Side-chain edits in a minibinder against a Nostoc DUF1636 protein

The target was a DUF1636 domain-containing protein from Nostoc sp.

Target sequence: MSLSLCSVAKSSGELLLEKLQTLYHDWVLQDEFSIQPVECMGICDRACAIAFVSHNKHTYLFGDLPADAEPVKKTATAVLDCASQYHAKPDGLLPYALRPELLRAGAIARIPPLPPCQ

Starting binder sequence: GEEEEEEEEEYEFLEDEEVNTYLLRFKGGDHIIGRFEGDTLYIYYIRIDDPRIKRAEMVMEIPDPSRELFKKNKKAVIALLLKALAAARAAQ

Folding the sequences together gives this model.
Amino acid sequence: MSLSLCSVAKSSGELLLEKLQTLYHDWVLQDEFSIQPVECMGICDRACAIAFVSHNKHTYLFGDLPADAEPVKKTATAVLDCASQYHAKPDGLLPYALRPELLRAGAIARIPPLPPCQ
Amino acid sequence: GEEEEEEEEEYEFLEDEEVNTYLLRFKGGDHIIGRFEGDTLYIYYIRIDDPRIKRAEMVMEIPDPSRELFKKNKKAVIALLLKALAAARAAQ
């Protein structure tokens, strides 16, 4: 599975990436995810964007993530909590009410998995 | 004049009411997504080479679209998304 980070403001995206990587190293699921910085070329109008991508799961893209120095720890914690839920769901569906508050209203995209190859 | 029905690239059209989106998904991993947020329609291009996002960008921002027209006329939505995809590809 991959956790992709895309940011409008490079300094805010770097803070979130650094915090994510710090928490990730102590995270029980670190071997299940890779963190992949992604160059953002249009979603940059939003503060920060995070995507969850996995073979055979829905792809989620979230924007408007606060990543200034004060909120960045709370944001990174919420992202990994949401990633834990994503990992646990075979289809990757994230029920709105179960997502951390920071990841409820900012869902930009939900892309279904490709059908199984026949 | 020449007939210009050389190709229609195959796609799936998907609608998601929970996130208020319309999606065209192409075999090569191109995705074009229209998302309503308030009275504005945002159109995004996302290239996915499973399991990686290779590229993501906002292609268009359309203030005050006729939302009821889009609910009643899926062909109009698809035509708009195809136009946006062509614009995104030309910018690459």
């Amino acid at each position: 599975m991959s956790l992709s980070l895309c940011s409008v403001a490079k300094s805010s995206g770097e803070l979130l990436l650094e915090k994510l990587q710090t928490l990730y190293h102590d995270w029980v699921l670190q071997d299940e995810f890779s963190i992949q910085p992604v160059e953002c070329m249009g979603i940059c109008d939003r503060a920060c964007a995070i995507a969850f991508v996995s073979h055979n799961k829905h792809t989620y893209l979230f924007g408007d993530l606060p990543a200034d120095a004060e909120p960045v720890k709370k944001t990174a914690t919420a992202v990994l909590d949401c990633a834990s839920q994503y990992h646990a769901k075979p289809d990757g569906l994230l029920p709105y009410a179960l997502r951390p508050e920071l990841l409820r209203a900012g869902a930009i995209a939900r892309i279904p998995p490709l059908p199984p190859c026949q | 004049g020449e007939e210009e029905e050389e190709e229609e690239e195959e796609y799936e059209f998907l609608e998601d009411e929970e996130v208020n989106t319309y999606l065209l998904r192409f075999k090569g991993g191109d995705h074009i997504i229209g998302r309503f947020e308030g009275d504005t329609l945002y159109i995004y291009y996302i290239r996915i080479d499973d399991p990686r996002i290779k590229r993501a960008e906002m292609v268009m921002e359309i203030p005050d679209p006729s939302r009821e027209l889009f609910k009643k006329n899926k062909k109009a939505v698809i035509a708009l998304l195809l136009k946006a995809l062509a614009a995104a590809r030309a910018a690459q």

All structures and binding effects described here were calculated, and experiments would be needed to confirm them.

The first candidate combined the binder edits R35M and E37D, which left computed binding about level with the starting baseline. Methionine still packed against target I108, giving up a hydrogen bond to the A107 backbone but removing a positive charge near target R46. Aspartate kept the salt bridge to R46 and no longer crowded the acidic target D64. These gains and losses may have cancelled, and the baseline stood.

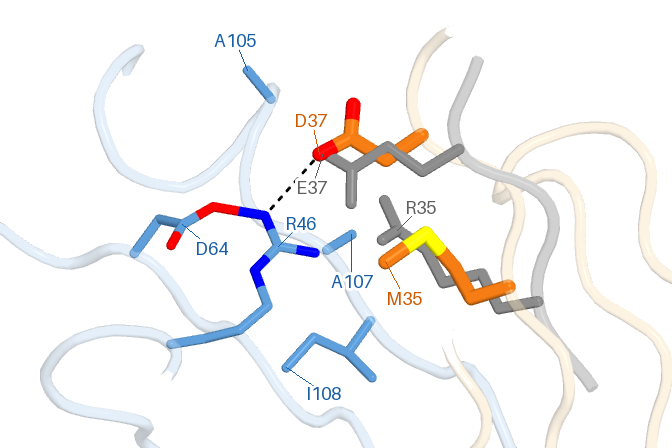
R35M and E37D near target R46, D64, A107 and I108, with old side chains in gray, new ones in orange and target residues in blue. Dashes in these pictures mark polar contacts in a single prediction; the text counts only contacts that most of the models share.

With R25F, H31W and D50S, the binder was predicted to bind worse, and the edits were dropped. Phenylalanine lay against target L114 but could not replace the arginine's hydrogen bond to the P112 backbone. Tryptophan reached target T59 as well as I111, while serine lost the hydrogen bond to target H55. Binder I33 and I48 also lost their packing, so the added bulk may have disturbed its neighbours.

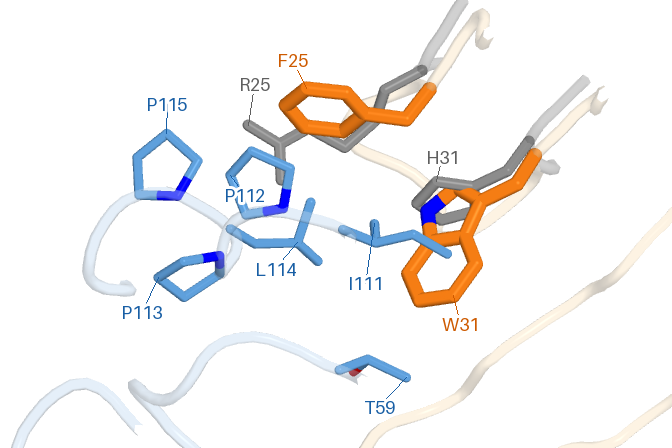
R25F and H31W beside target T59, I111, P112 and L114.

Computed binding went down sharply for I46M with A56V, and the baseline was kept. Position 46, on the binder's fourth strand, only grazed the target in either form. On the fifth strand, A56 had formed a backbone hydrogen bond with target M41; valine made no lasting contact, and the nearby bond from binder M58 to target G42 also vanished. The pair apparently upset the backbone pairing along this edge.

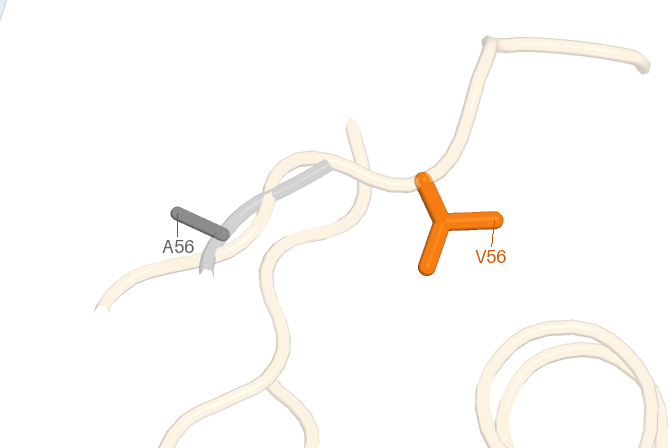
A56V, with the old binder laid onto the new pose and no target residue close enough to be drawn.

The pairing of E18S and R25H was strongly disfavored by the calculation and was discarded. No reliable binding arrangement emerged, so only the old contacts could guide interpretation. E18, in a binder loop, had formed salt bridges with target R99 and R110, which serine cannot do. Histidine, shorter than arginine, might also have failed to reach the backbone of target P112.

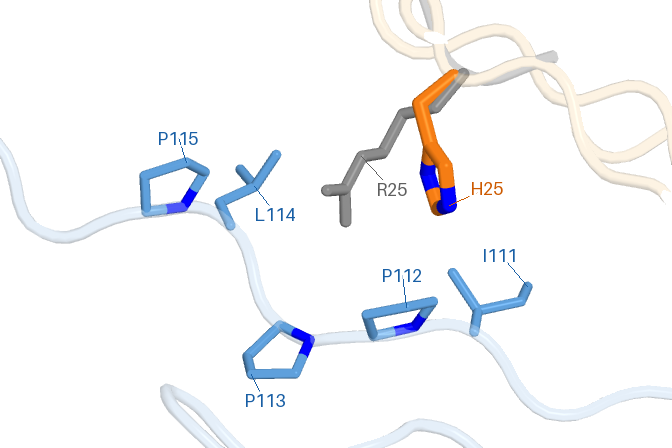
R25H, laid onto the earlier design's pose, beside target I111 to P115.

A candidate carrying E18Y, V19K and R25N had a far lower predicted affinity and was also set aside. Its position on the target was again uncertain. It removed the acid facing target R99 and R110, put a positive lysine where valine had packed on R110, and shortened the side chain that had reached P112. Charge repulsion was a plausible contributor.

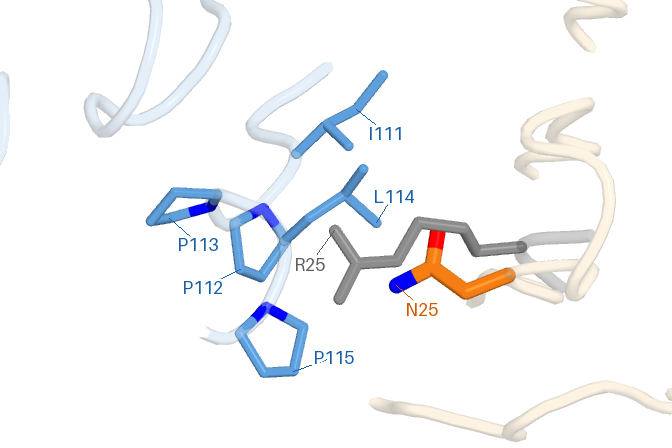
R25N, laid onto the earlier design's pose, near target P112, P113 and L114.

Together, D50P, E57Q and M58I made little difference to computed binding, leaving the baseline in place. Proline still rested against target H55 and hydrogen-bonded to it through its backbone, while glutamine packed on target M41 as glutamate had. The backbone bond to M41 passed from binder A56 to I58, which packed on target I43. This edge seemed tolerant provided some backbone pairing survived.

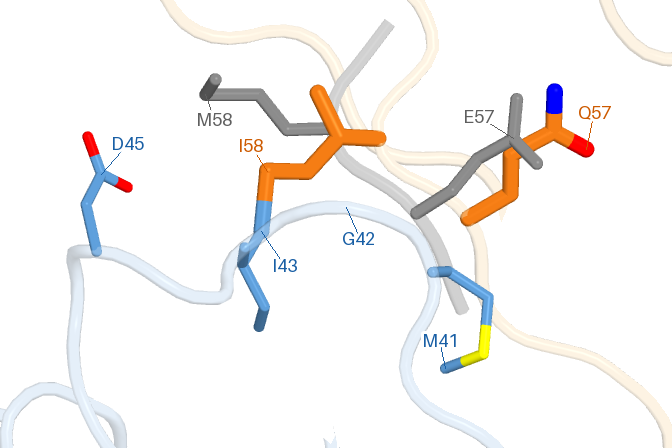
M58I and E57Q alongside target M41, G42 and I43.

The edits E3Y, P51G and E61R were predicted to bind better as a set and became the new baseline. The contacts did not explain why. Binder position 3 made no lasting contact in either form, and R61 only brushed target D45. In the loop before the fifth strand, glycine actually lost the proline's backbone hydrogen bond to target S2, although its flexibility may have helped that strand settle.

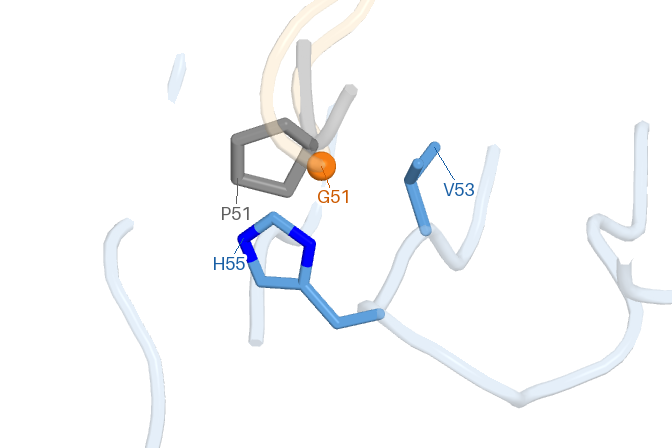
P51G near target V53 and H55.

Introducing I46Y and A56S was expected to hurt binding, so neither was retained. Tyrosine packed on target M41 and L61 and hydrogen-bonded to the M41 backbone, while serine bonded to the backbone of target C40. In exchange, position 56 lost its backbone pairing with M41, and binder L23 and E57 lost their packing on target I111 and M41. The new polar contacts apparently did not repay that disruption.

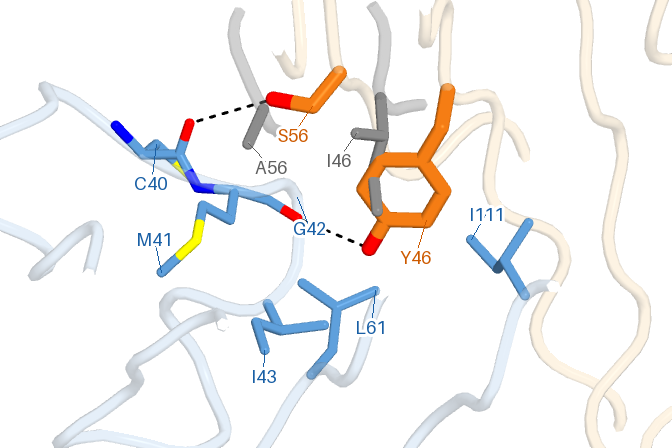
A56S and I46Y among target C40, M41, G42 and L61.

Predicted affinity was higher with V19F and A56L, and both entered the baseline. Valine had packed only against target R110, whereas the phenylalanine ring spread across Y60, R99 and A107 through R110. Aromatic rings suit such a patch, since they can lie against both hydrophobic groups and arginine side chains. Leucine preserved the backbone bond to target M41, unlike the earlier valine and serine, and added packing on target L61. Either edit could have contributed.

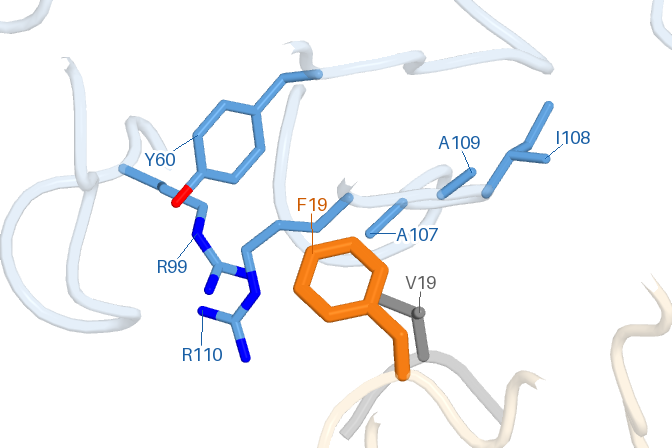
V19F against target Y60, R99 and A107 to R110.

The calculation was largely indifferent to E37L, Y44W and R55Y, which were not adopted. Leucine forfeited the salt bridge to target R46, and tryptophan forfeited the tyrosine's hydrogen bond to the same residue. However, tryptophan packed on target C40 and C44 as well as I108, and the new Y55 settled against target M41. Extra packing and added backbone bonds along the binder's fifth strand may have offset the losses.

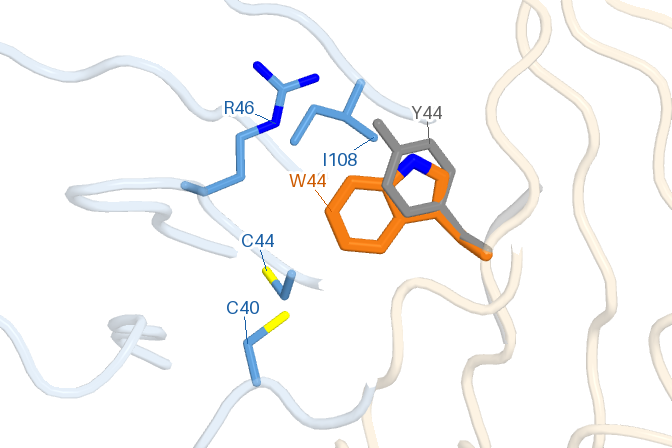
Y44W near target C40, C44, R46 and I108.

When F19S was combined with I48V, computed binding fell steeply and the candidate was rejected. Serine lost the whole patch covered by the ring, and neighbouring binder E18 lost its salt bridge to target R99. Valine, on the fourth strand, no longer packed on target T59. The result was consistent with F19 being an anchor, although the second edit prevented a clean attribution.

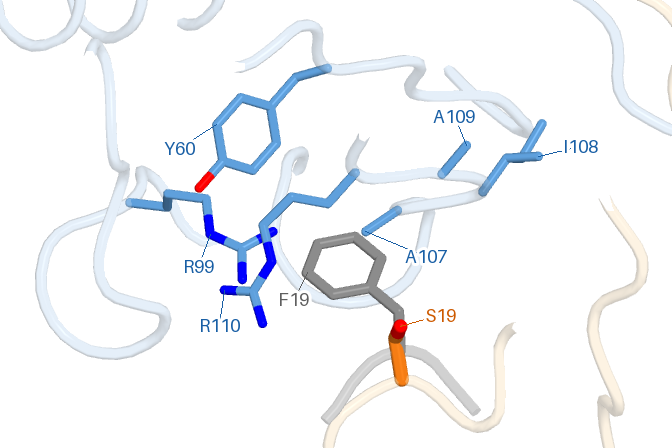
F19S facing target Y60, R99 and A107 to R110.

Predicted affinity hardly moved with I32M and M58F, and the baseline was unchanged. Binder position 32 had no lasting target contact before or after. Phenylalanine packed on target I43, which methionine had only brushed in this baseline, and formed a backbone bond to target M41. As with the earlier isoleucine, these contacts at position 58 came with no clear computed benefit.

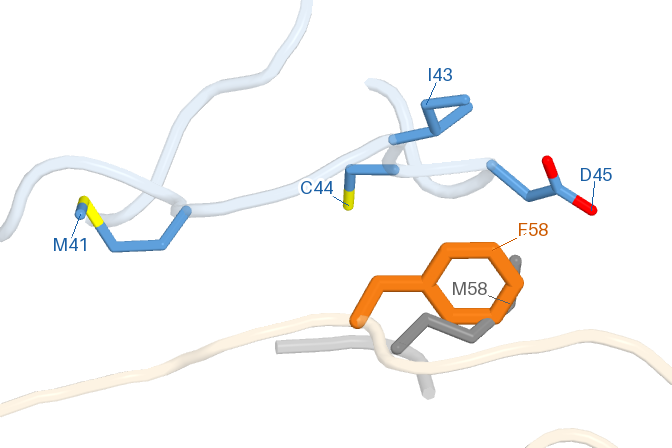
M58F beside target M41 and I43.

The combination of E18Y, R52D and M58H was disfavored by the calculation and was not carried forward. Tyrosine lost the salt bridges to target R99 and R110. Aspartate traded packing on target Q36 for a hydrogen bond to S2, and histidine bonded to target D45 and the I43 backbone. Those bonds probably could not compensate for leaving the target's arginines without their loop partner.

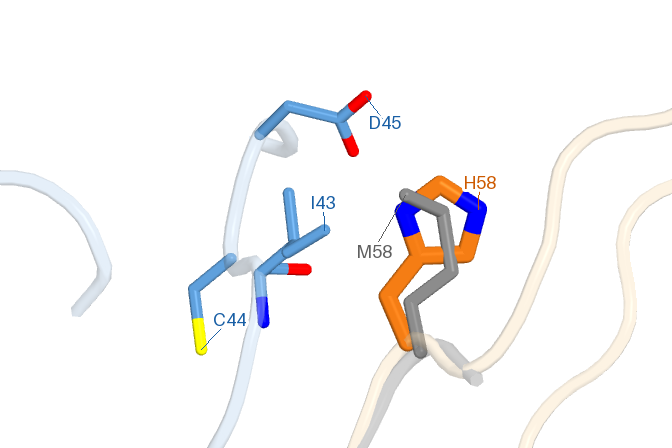
M58H near target I43, C44 and D45.

The conservative edits I33L and E57Q were expected neither to help nor to hurt appreciably, so the baseline remained. On the binder's third strand, leucine packed on target A109 instead of I111, exchanging one hydrophobic contact for another. Glutamine again kept the packing on target M41, suggesting that a negative charge was not needed at position 57.

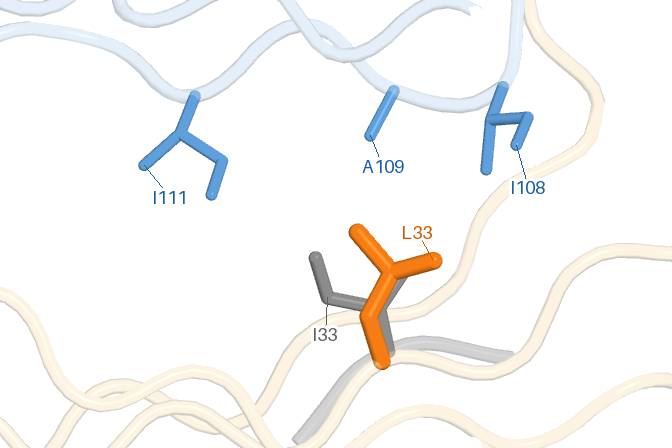
I33L against target I108, A109 and I111.

Computed binding went up with R35K and I53M, making this candidate the baseline. Lysine kept the hydrogen bonds to the backbone of target A107 and I108 without holding its charge close to target R46; the earlier methionine had avoided that repulsion but could not donate such bonds. At position 53, methionine stayed on target V38 and exchanged S4 and V53 for A51. Nearby, binder K54 gained a backbone bond and binder R55 a salt bridge to target E39. Both reduced repulsion and a better-seated fifth strand were plausible explanations.

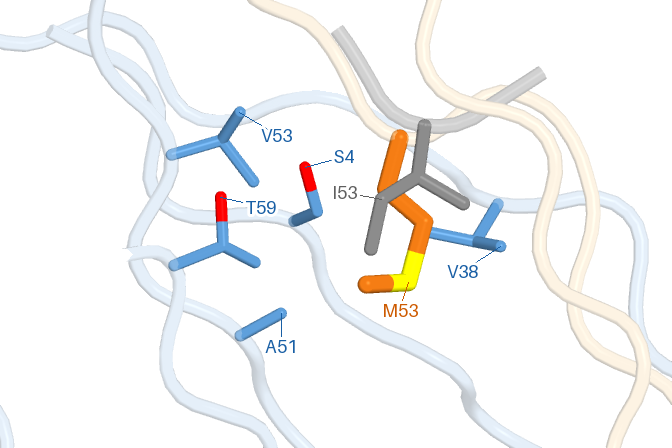
I53M among target S4, V38, A51 and V53.

A binder bearing H31S, Y44K and R52Y was predicted to bind much worse and was dropped. Serine largely withdrew from target I111. Lysine lost the tyrosine's hydrogen bond to target R46 and most of its contact with I108, while adding positive charge near a basic residue. The new Y52 packed on target S2 and Q36 but lost the hydrogen bond to Q36. Removing the rings from the binder's third and fourth strands may have weakened its central packing.

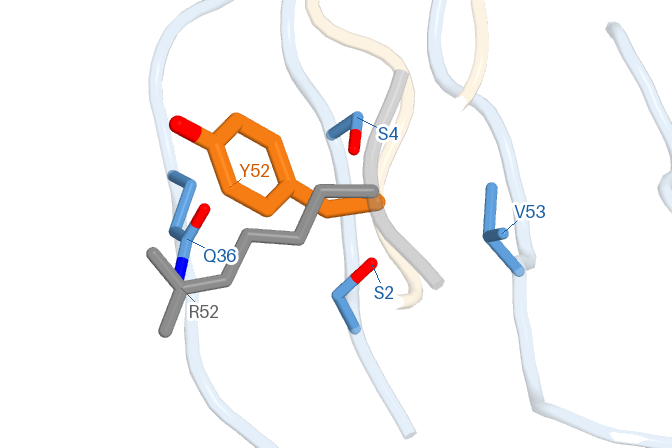
R52Y near target S2, S4 and Q36.

The calculation strongly disfavored D16I, E18K and E57D, and the baseline was retained. Isoleucine packed on target P112 but gave up a salt bridge to R110. Lysine reversed the charge facing target R99 and R110 and lost contact, while binder F19 came away from Y60, R99 and A107. Aspartate stayed on target M41 and bonded to its backbone, so the loss of the acids at 16 and 18 seemed the likelier cause.

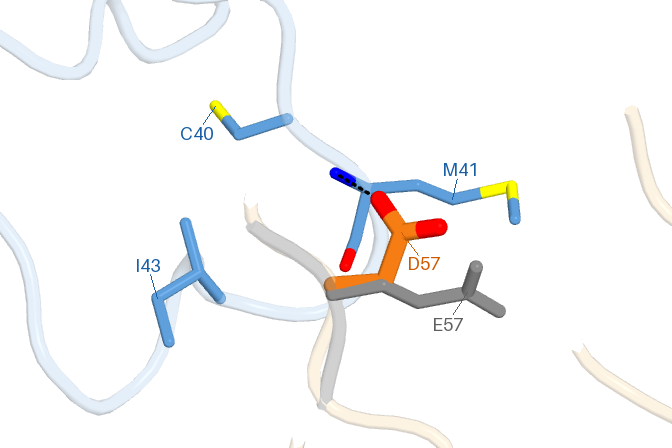
E57D beside target C40, M41 and I43.

For G51P with R55N, predicted affinity was far lower, and the edits were not kept. Neither new residue held a lasting contact. Asparagine lost the arginine's salt bridge to target E39 and its packing on E39 and M41, and binder R52 detached from target Q36. Restoring the rigid proline may also have constrained the approach to the fifth strand, but the two effects could not be separated.

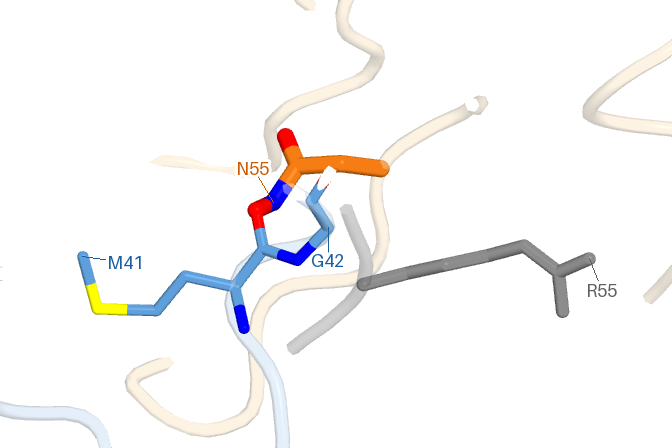
R55N near target M41 and G42, with the old binder laid onto the new pose.

The best design overall was therefore the baseline carrying E3Y, V19F, R35K, P51G, I53M, A56L and E61R. It was predicted to bind far better than the starting binder, with a confidently modelled interface.

Final binder sequence: GEYEEEEEEEYEFLEDEEFNTYLLRFKGGDHIIGKFEGDTLYIYYIRIDDGRMKRLEMVMRIPDPSRELFKKNKKAVIALLLKALAAARAAQ

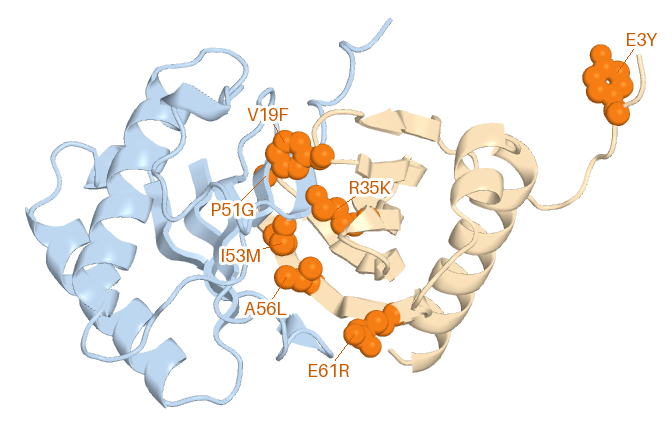
The final complex, with the target in pale blue, the binder in pale orange and side chains that differ from the start as orange spheres.

Because edits always came in groups, the preferences at individual positions remained inferences. Around target R99 and R110, the predictions favored acids at binder positions 16 and 18 beside an aromatic ring at 19. Along target A107 to L114, they favored packing from binder L14, L23, H31, I33 and an aromatic residue at 44, with R25 and K35 donating hydrogen bonds to the target backbone.

Along target E39 to G42, the predictions favored intact backbone pairing with the binder's fifth strand, supported by a flexible G51, hydrophobic M53 and L56, and R55 opposite target E39. Binder positions 37, 57 and 58 tolerated some variation. The changes to avoid were those that recurred in candidates with lower computed binding: removing the acid at 18, placing polar residues at 19, replacing R25, H31 or R52, and enlarging I46. New contacts were not enough when they displaced this existing arrangement.